The target was the alkylated DNA nucleotide flippase Atl1 from Frigoribacterium sp. CG_9.8.

Target sequence: MLAVVEAIPPGRVVTYGDVAAAVGSHAARAVGQTLAHYGSELPWWRVIRASGHPAVDHESQALEQFRAESTPLIRSASGVFRVDLPAARWFP

Starting nanobody, numbered sequentially: EVQLQASGGGLVQAGGSLRLSCAASGSITEDYIMAWYRQSPGKERELVAKSTSRRTDYADSVKGRFTISNDAAKNTVDLQMNSLKPEDTAVYYCNALDLERLFFRRSGGDVWGQGTQVTVSS

Predicted structure:
Amino acid sequence: MLAVVEAIPPGRVVTYGDVAAAVGSHAARAVGQTLAHYGSELPWWRVIRASGHPAVDHESQALEQFRAESTPLIRSASGVFRVDLPAARWFP
Amino acid sequence: EVQLQASGGGLVQAGGSLRLSCAASGSITEDYIMAWYRQSPGKERELVAKSTSRRTDYADSVKGRFTISNDAAKNTVDLQMNSLKPEDTAVYYCNALDLERLFFRRSGGDVWGQGTQVTVSS
């Protein structure tokens, strides 16, 4: 279950939908709950919304990790960053 | 927080078709896992169809007969049911699952609509 998240390489990301697809229909709910339980020990910033944005209320923490890992980012005209999903998306 | 309402149920003869619709009160993003479940009297609720941004999955008993689809313009998730059989008789429920909300313990990560009755007569 957690193996999909643990396997994401530095500088790469998946979406929450990618995790759900990888674990199958009956496991997605349990995966969410398991991530909540063990999330601080996992590369949680490498799982993002389909829009390219990191988790709500965790944007600065995620950005720090993205910079450290050289994760491809897109800057908007307003200066807001998101992950360049086509460039960074990893397919487990 | 999204709210769901299933509709489109009714009485139909075996071999017939129905289209169920699950309307959302909030924006359904690509991060939601949308699903249809059903429950017959005396049985547990079972998964019928699931849709993510990359794939769809179906219960073996409905594969080839049912199709789950999203309609972004209407903000709905539909279930097209063809070649209906009496054993498809059940209350059908739609479900929306948001792994981000579950992971960060926010409300609205696992949302159910009220059911819509489908009855297939022989």
């Amino acid at each position: 279950m957690l193996a999909v998240v643990e396997a994401i390489p530095p500088g790469r990301v998946v979406t929450y939908g990618d995790v759900a697809a990888a674990v199958g229909s009956h496991a997605a709910r349990a995966v969410g709950q398991t991530l909540a339980h063990y999330g601080s020990e996992l590369p949680w910033w490498r799982v993002i919304r389909a829009s390219g944005h990191p988790a709500v209320d965790h944007e600065s923490q995620a950005l720090e990790q993205f910079r450290a890992e050289s994760t491809p980012l897109i800057r908007s005209a307003s200066g807001v960053f998101r992950v360049d999903l086509p460039a960074a998306r990893w397919f487990p | 927080e999204v709210q769901l309402q299933a509709s489109g149920g009714g009485l139909v003869q075996a071999g017939g078709s129905l289209r169920l619709s699950c309307a959302a009160s909030g924006s359904i993003t690509e991060d939601y896992i949308m699903a249809w479940y059903r429950q017959s009297p005396g049985k547990e609720r079972e998964l019928v169809a699931k849709s993510t941004s990359r794939r769809t999955d179906y219960a073996d008993s409905v594969k080839g007969r049912f199709t789950i689809s999203n309609d972004a313009a209407k903000n709905t998730v539909d279930l097209q049911m063809n070649s209906l059989k009496p054993e498809d008789t059940a209350v059908y429920y739609c479900n929306a699952l948001d792994l981000e909300r579950l992971f960060f313990r926010r409300s609205g990560g696992d949302v159910w609509g009220q059911g819509t009755q489908v009855t297939v007569s022989s």

All structures and outcomes below were predicted by computation, and none was checked by experiment.

The first variant combined S53G in CDR2 with D110S in CDR3. Ser53 had grazed target Arg89, and Asp110 had formed a salt bridge with target Arg29. Predicted affinity was lower than for the starting design, which remained the template. Neither new residue held a contact, and binder Asn95 and Leu97 also lost Arg29, suggesting that the aspartate had positioned it.

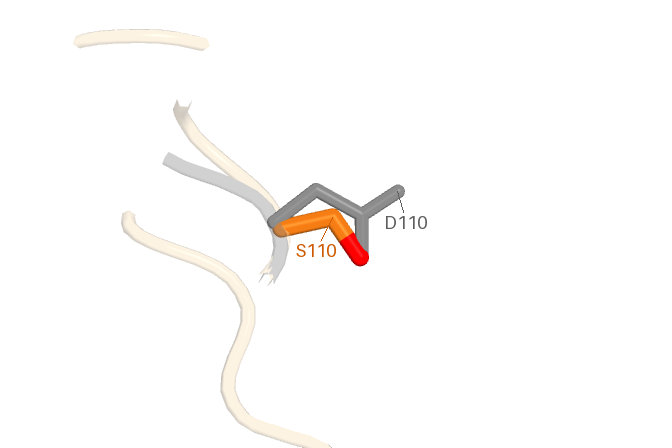
D110S, with the old binder laid onto the new pose (old side chain gray, new orange; target residues, blue elsewhere, are too distant to appear). The close-ups each come from a single predicted structure, whose polar contacts are dashed; the discussion ignores those that don't recur across predictions.

R54Y and F104H replaced an arginine paired with target Asp18 and a phenylalanine lying against target Ala55 and His58. Predicted binding was essentially unchanged, and the template was kept. Tyr54 hydrogen-bonded to target Asp18 and Arg89, and His104 to target Tyr16. These bonds may have offset the salt bridges lost at binder positions 54 and 100.

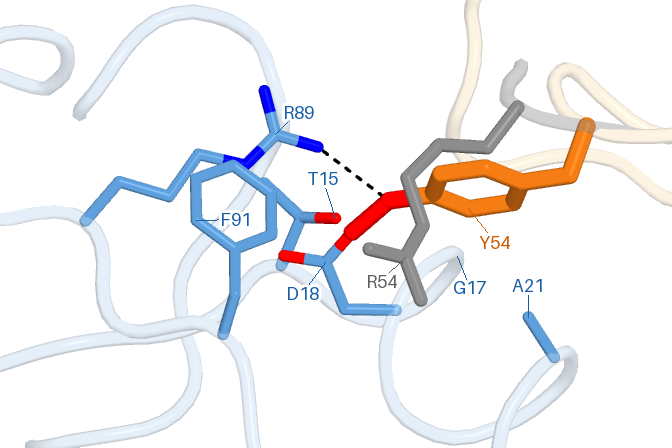
R54Y beside target Asp18, Ala21 and Arg89.

L99N and E100Q altered adjacent CDR3 residues. Leu99 had nestled among target Tyr16, Val19, Ala20 and Ala28, while Glu100 engaged target Arg49 and the Val56 backbone. The result was a predicted loss. No reliable pose emerged, so the removal of hydrophobic packing and a charge pair was only a plausible explanation.

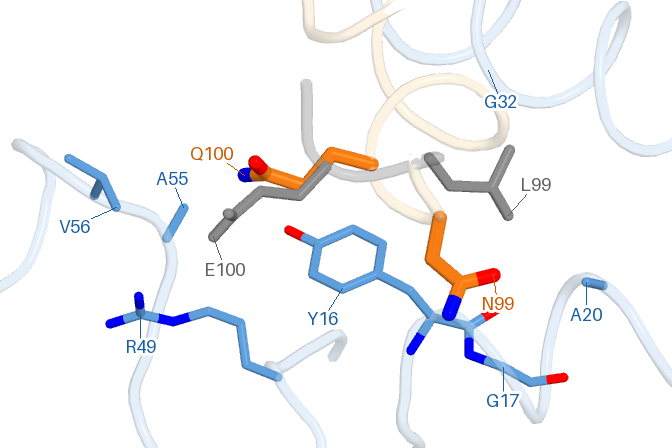
L99N and E100Q laid onto the earlier pose, near target Tyr16, Ala20 and Arg49.

F103A and R106G shortened two CDR3 side chains. Phe103 had touched target Leu35, Ala36, Gly39 and Trp44, and Arg106 had touched target Val56. Predicted affinity stayed about level, and neither substitution was kept. Ala103 contacted target Gly32 and Leu35, while Gly106 made no lasting contact. Neither large side chain appeared essential here.

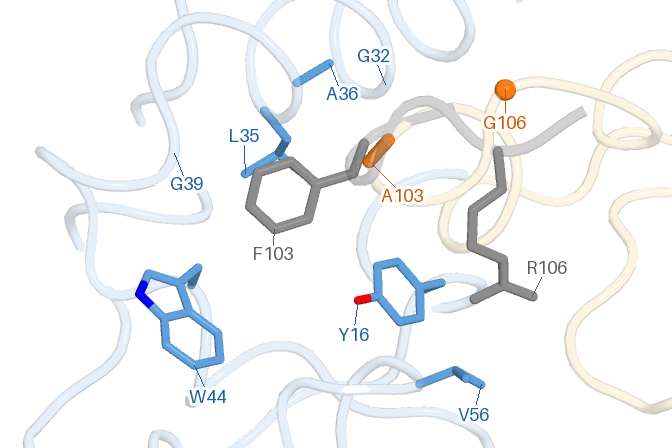
F103A and R106G with target Gly32, Leu35, Trp44 and Val56.

R54L and D110T replaced the salt-bridge partners of target Asp18 and Arg29, respectively. Predicted binding was greatly reduced. The nanobody could not be placed with confidence, perhaps because two separate charged anchors had gone at once.

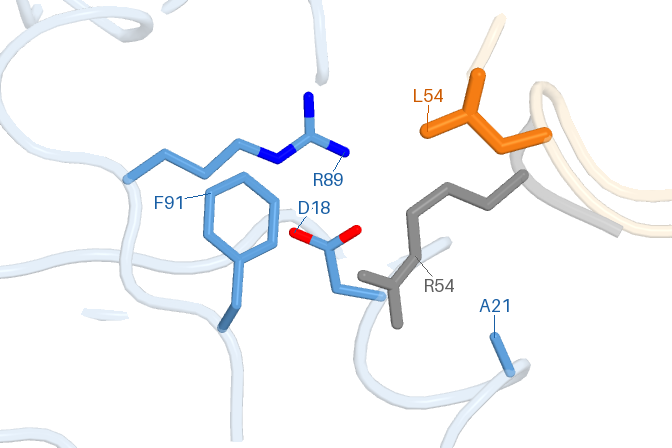
R54L laid onto the earlier pose, near target Asp18 and Arg89.

L99E and F103D put acids where Leu99 had met target Tyr16 and Val19, and Phe103 had met target Leu35 and Trp44. A large predicted loss followed, with no dependable pose. Stripping water from carboxylates to set them against this largely nonpolar surface was probably costly.

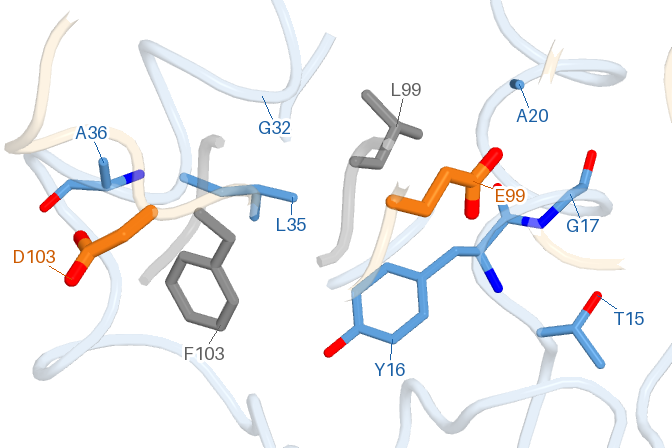
L99E and F103D laid onto the earlier pose, near target Tyr16, Ala20 and Leu35.

R54Y was next paired with D110N, again replacing the partners of target Asp18 and Arg29. This variant was far inferior by the score, and its placement was uncertain. Since Tyr54 had been tolerated alongside His104, suspicion fell on the missing charge at position 110, or on the combination.

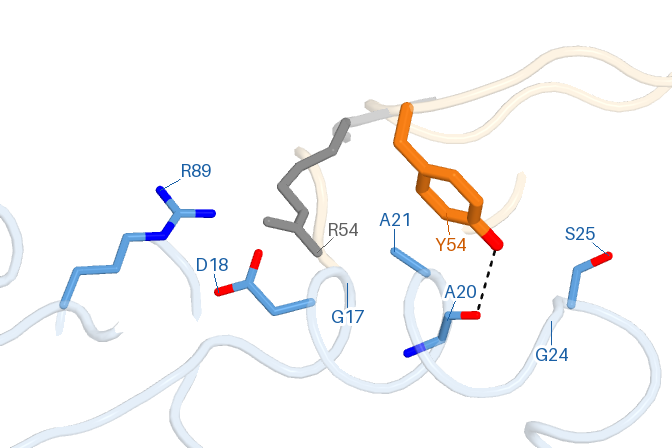
R54Y with target Asp18, Ala21, Ser25 and Arg89.

F103H and R106Y changed the residues resting on target Leu35 and Trp44 and on target Val56, respectively. There was no clear predicted gain or loss, so the template stood. His103 stayed against Leu35 and hydrogen-bonded to target Tyr16, and Tyr106 bonded to the Val56 backbone. Polar contacts may have compensated for reduced packing.

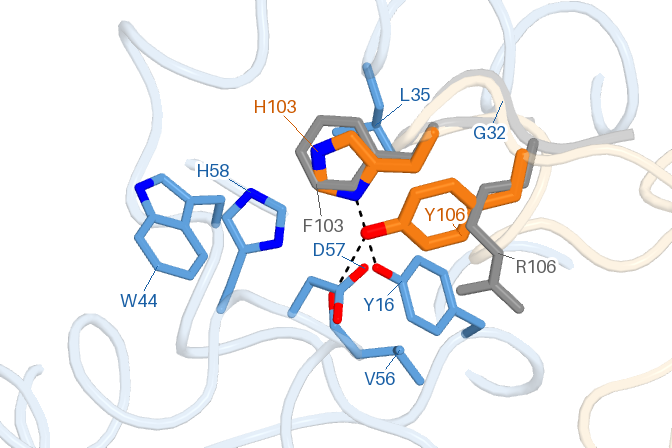
F103H and R106Y with target Tyr16, Leu35 and Val56.

F103W enlarged the ring beside target Leu35 and Trp44, while R105T removed an arginine bonded to the backbone of target Ala36. Predicted affinity was higher, and this variant became the template. Trp103 additionally reached target Val5, Tyr16 and Val47, whereas Thr105 only brushed Ala36. Fuller hydrophobic packing was the likely reason, although the substitutions were not separated.

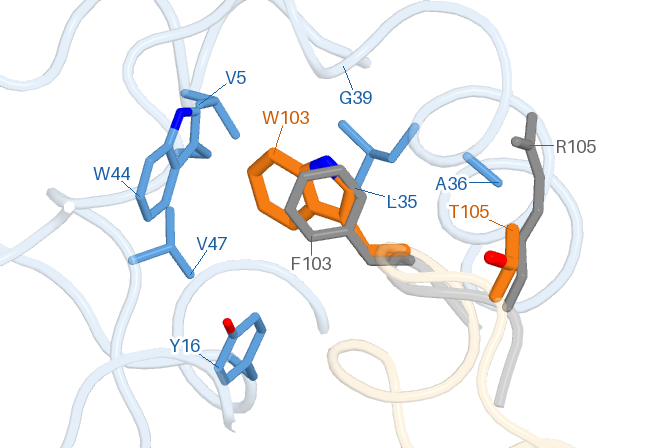
F103W and R105T with target Tyr16, Leu35, Ala36, Trp44 and Val47.

L102E replaced a leucine lying on target Gly32, and T105R restored arginine where threonine had skimmed target Ala36. Predicted binding improved, and both were carried forward. Glu102 still touched Gly32, Arg105 regained its bond to the Ala36 backbone, and binder Trp103 gained one to the backbone of target Leu35. These bonds may have helped, but the glutamate's share was unclear.

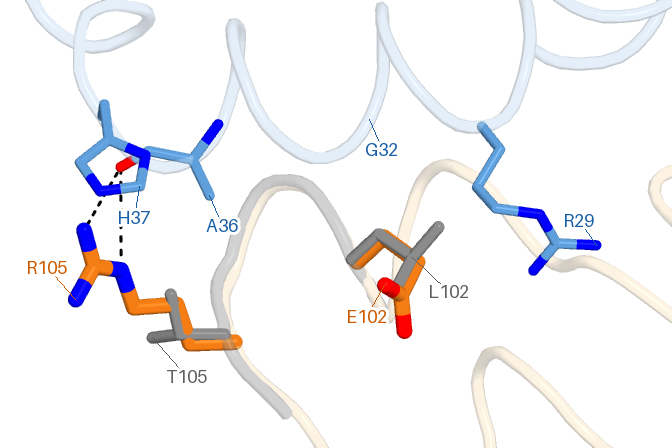
L102E and T105R with target Arg29, Gly32 and Ala36.

E102F and W103F placed phenylalanines at the contact with target Gly32 and in the pocket lined by target Tyr16, Leu35, Trp44 and Val47. Predicted affinity was much lower. Phe102 added target Gln33, but Phe103 lost Tyr16, Val47 and the Leu35 backbone bond. This fitted a role for tryptophan's larger ring and NH group, though losing Glu102 could also have mattered.

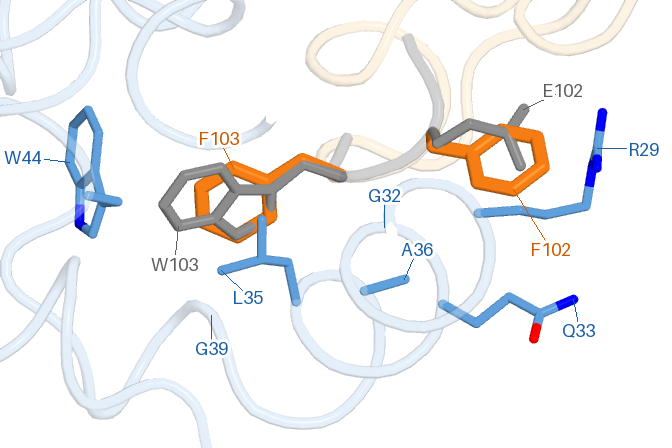
E102F and W103F with target Gly32, Gln33, Leu35 and Trp44.

R54W and R106T removed arginines that had contacted target Asp18 and Phe91, and target Val56, respectively. Predicted binding was reduced. The pose shifted, with Trp54 settling on target Ala20 and Ala21 and Thr106 left without a steady partner. The new packing apparently did not make up for the lost contacts.

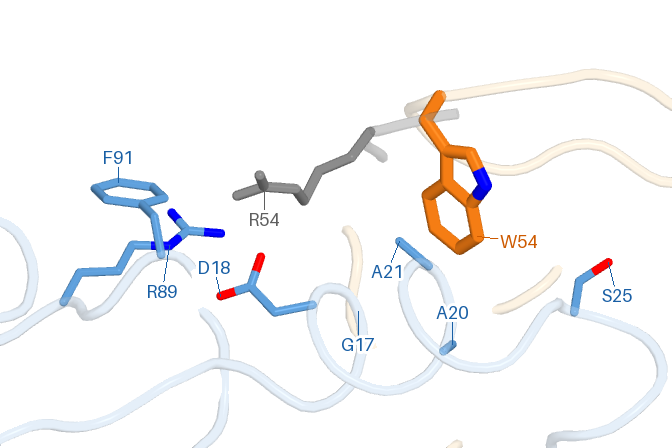
R54W with target Asp18, Ala20 and Ala21.

D98Y and D110F exchanged two CDR3 acids for aromatics. Asp98 had lightly touched target Arg49, and Asp110 had paired with target Arg29. The predicted loss was large. Tyr98 remained marginal, Phe110 lay against Arg29, and binder Arg54 lost target Asp18. Ring packing seemed a poor replacement for charge pairing.

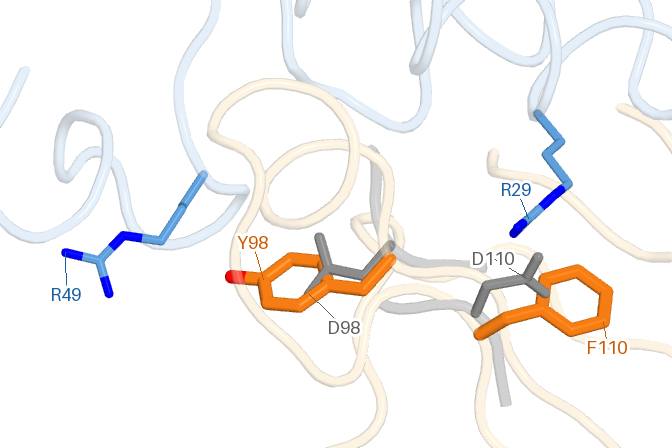
D98Y and D110F with target Arg29 and Arg49.

T29D changed a CDR1 residue with no stable contact, and F104R replaced a ring lying on target Trp44, Ala55 and His58. The variant was superior by the score and became the template. In a shifted pose, Arg104 hydrogen-bonded to target Tyr16 and to the backbones of Leu35, Trp44 and Val47. Asp29 only grazed target Ala50, while binder Glu30 gained a bond to target Thr15. Arginine's ability to donate to several carbonyls offered the likeliest explanation, without excluding a contribution from Asp29.

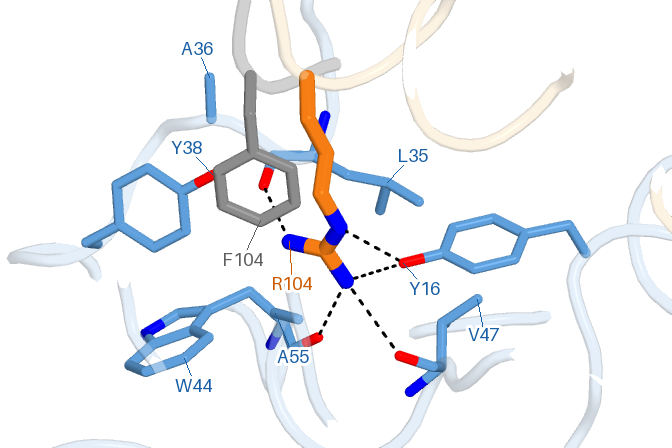
F104R with target Tyr16, Leu35, Trp44 and Val47.

L97W and E100F came next. Leu97 had leaned on target Arg29, and Glu100 had bonded to target Tyr16, Arg49 and the Val56 backbone. Predicted affinity fell sharply, and no trustworthy pose was found. Phenylalanine could not supply those polar bonds, and tryptophan may have crowded Arg29.

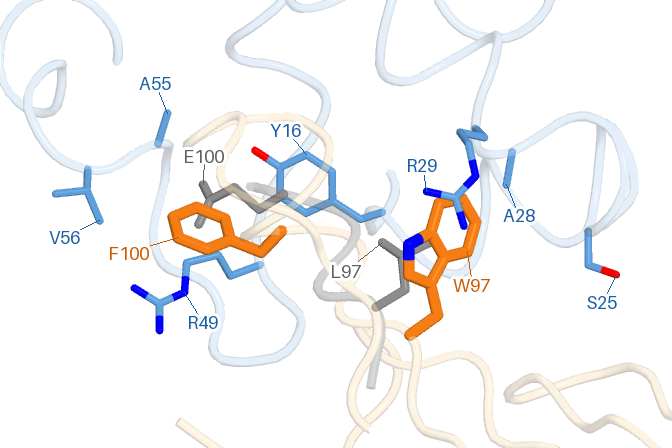
L97W and E100F with target Tyr16, Arg29, Arg49 and Val56.

L97G removed the side chain against target Arg29, and E102D shortened one loosely touching target Ala28, Arg29, Gly32 and Gln33. This gave a large predicted loss and left the pose unresolved. Lost leucine packing or a more flexible CDR3 might have been responsible.

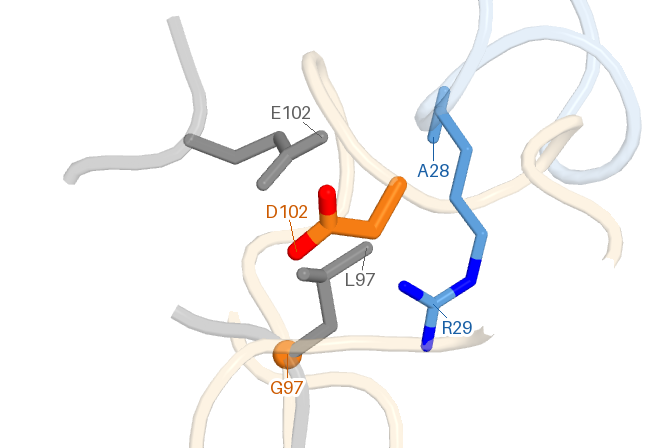
L97G and E102D laid onto the earlier pose, near target Ala28 and Arg29.

D31E and Y32F were both in CDR1. Asp31 had hydrogen-bonded to the backbones of target Tyr16, Gly17 and Ala50, while Tyr32 just reached target Arg49. Predicted binding was strongly reduced. Glu31 kept only packing against Arg49, and Phe32 had no persistent contact. The backbone site probably suited aspartate's shorter reach, so conserving the charge was not enough.

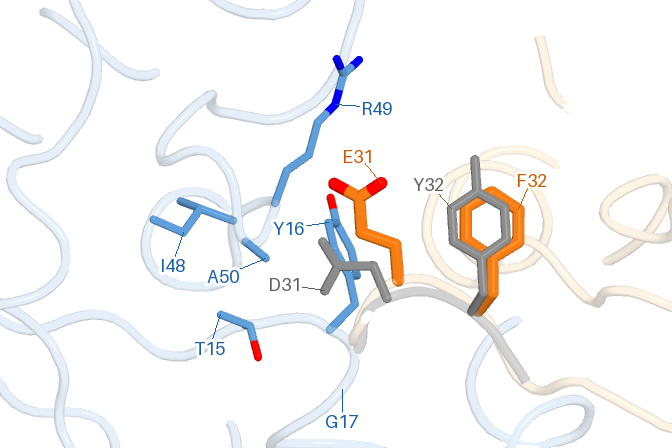
D31E and Y32F with target Tyr16, Gly17, Arg49 and Ala50.

T52P altered a CDR2 residue in slight contact with target Ser25. Alongside it, W103I replaced a tryptophan now surrounded by target Tyr16, Val19, Ala20, Ala28, Val31 and Leu35. Predicted affinity was far lower, with no credible pose. Isoleucine may have underfilled the pocket, or proline may have distorted CDR2.

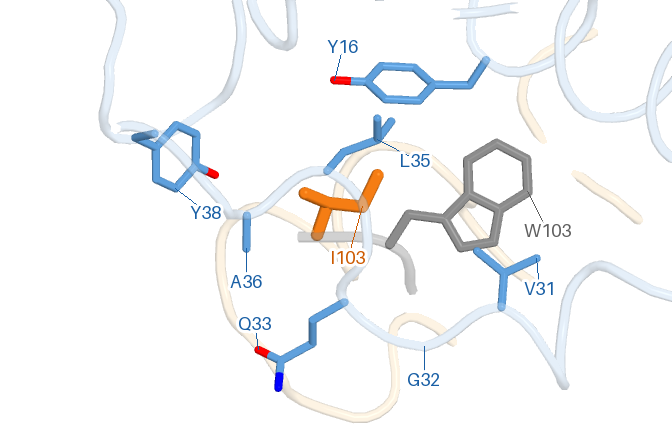
W103I laid onto the earlier pose, near target Tyr16, Val31 and Leu35.

The best design overall carried T29D, L102E, F103W and F104R. Its interface was confidently modelled, and its predicted affinity was far higher than that of the start.

Final nanobody: EVQLQASGGGLVQAGGSLRLSCAASGSIDEDYIMAWYRQSPGKERELVAKSTSRRTDYADSVKGRFTISNDAAKNTVDLQMNSLKPEDTAVYYCNALDLEREWRRRSGGDVWGQGTQVTVSS

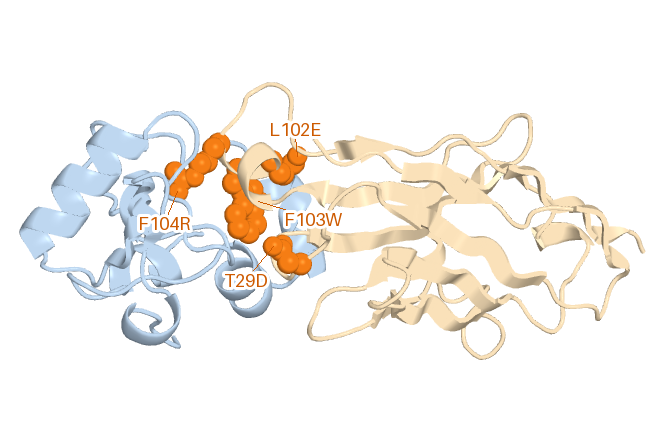
The final complex, with the target pale blue, the binder pale orange and side chains that differ from the start as orange spheres.

The predictions favored a CDR3 combining hydrophobic bulk with well-placed hydrogen bonds: tryptophan at 103 against the target surface around Tyr16 and Leu35, and arginine at 104 reaching nearby backbone carbonyls. They also favored keeping leucines at 97 and 99 and three acidic anchors: Asp31 for the target backbone at Tyr16, Gly17 and Ala50, Glu100 for target Arg49, and Asp110 for target Arg29. Binder Glu102 and Arg105 were favored as a pair, while positions 54 and 106 tolerated some substitutions.

Changes to avoid, by these predictions, were neutralizing binder Glu100 or Asp110, lengthening Asp31, making position 99 polar, greatly resizing Leu97 and replacing Trp103 once it was installed. Because substitutions always came in pairs, each preference was an inference. Among the best supported was Asp110, since every variant that replaced it showed a predicted loss.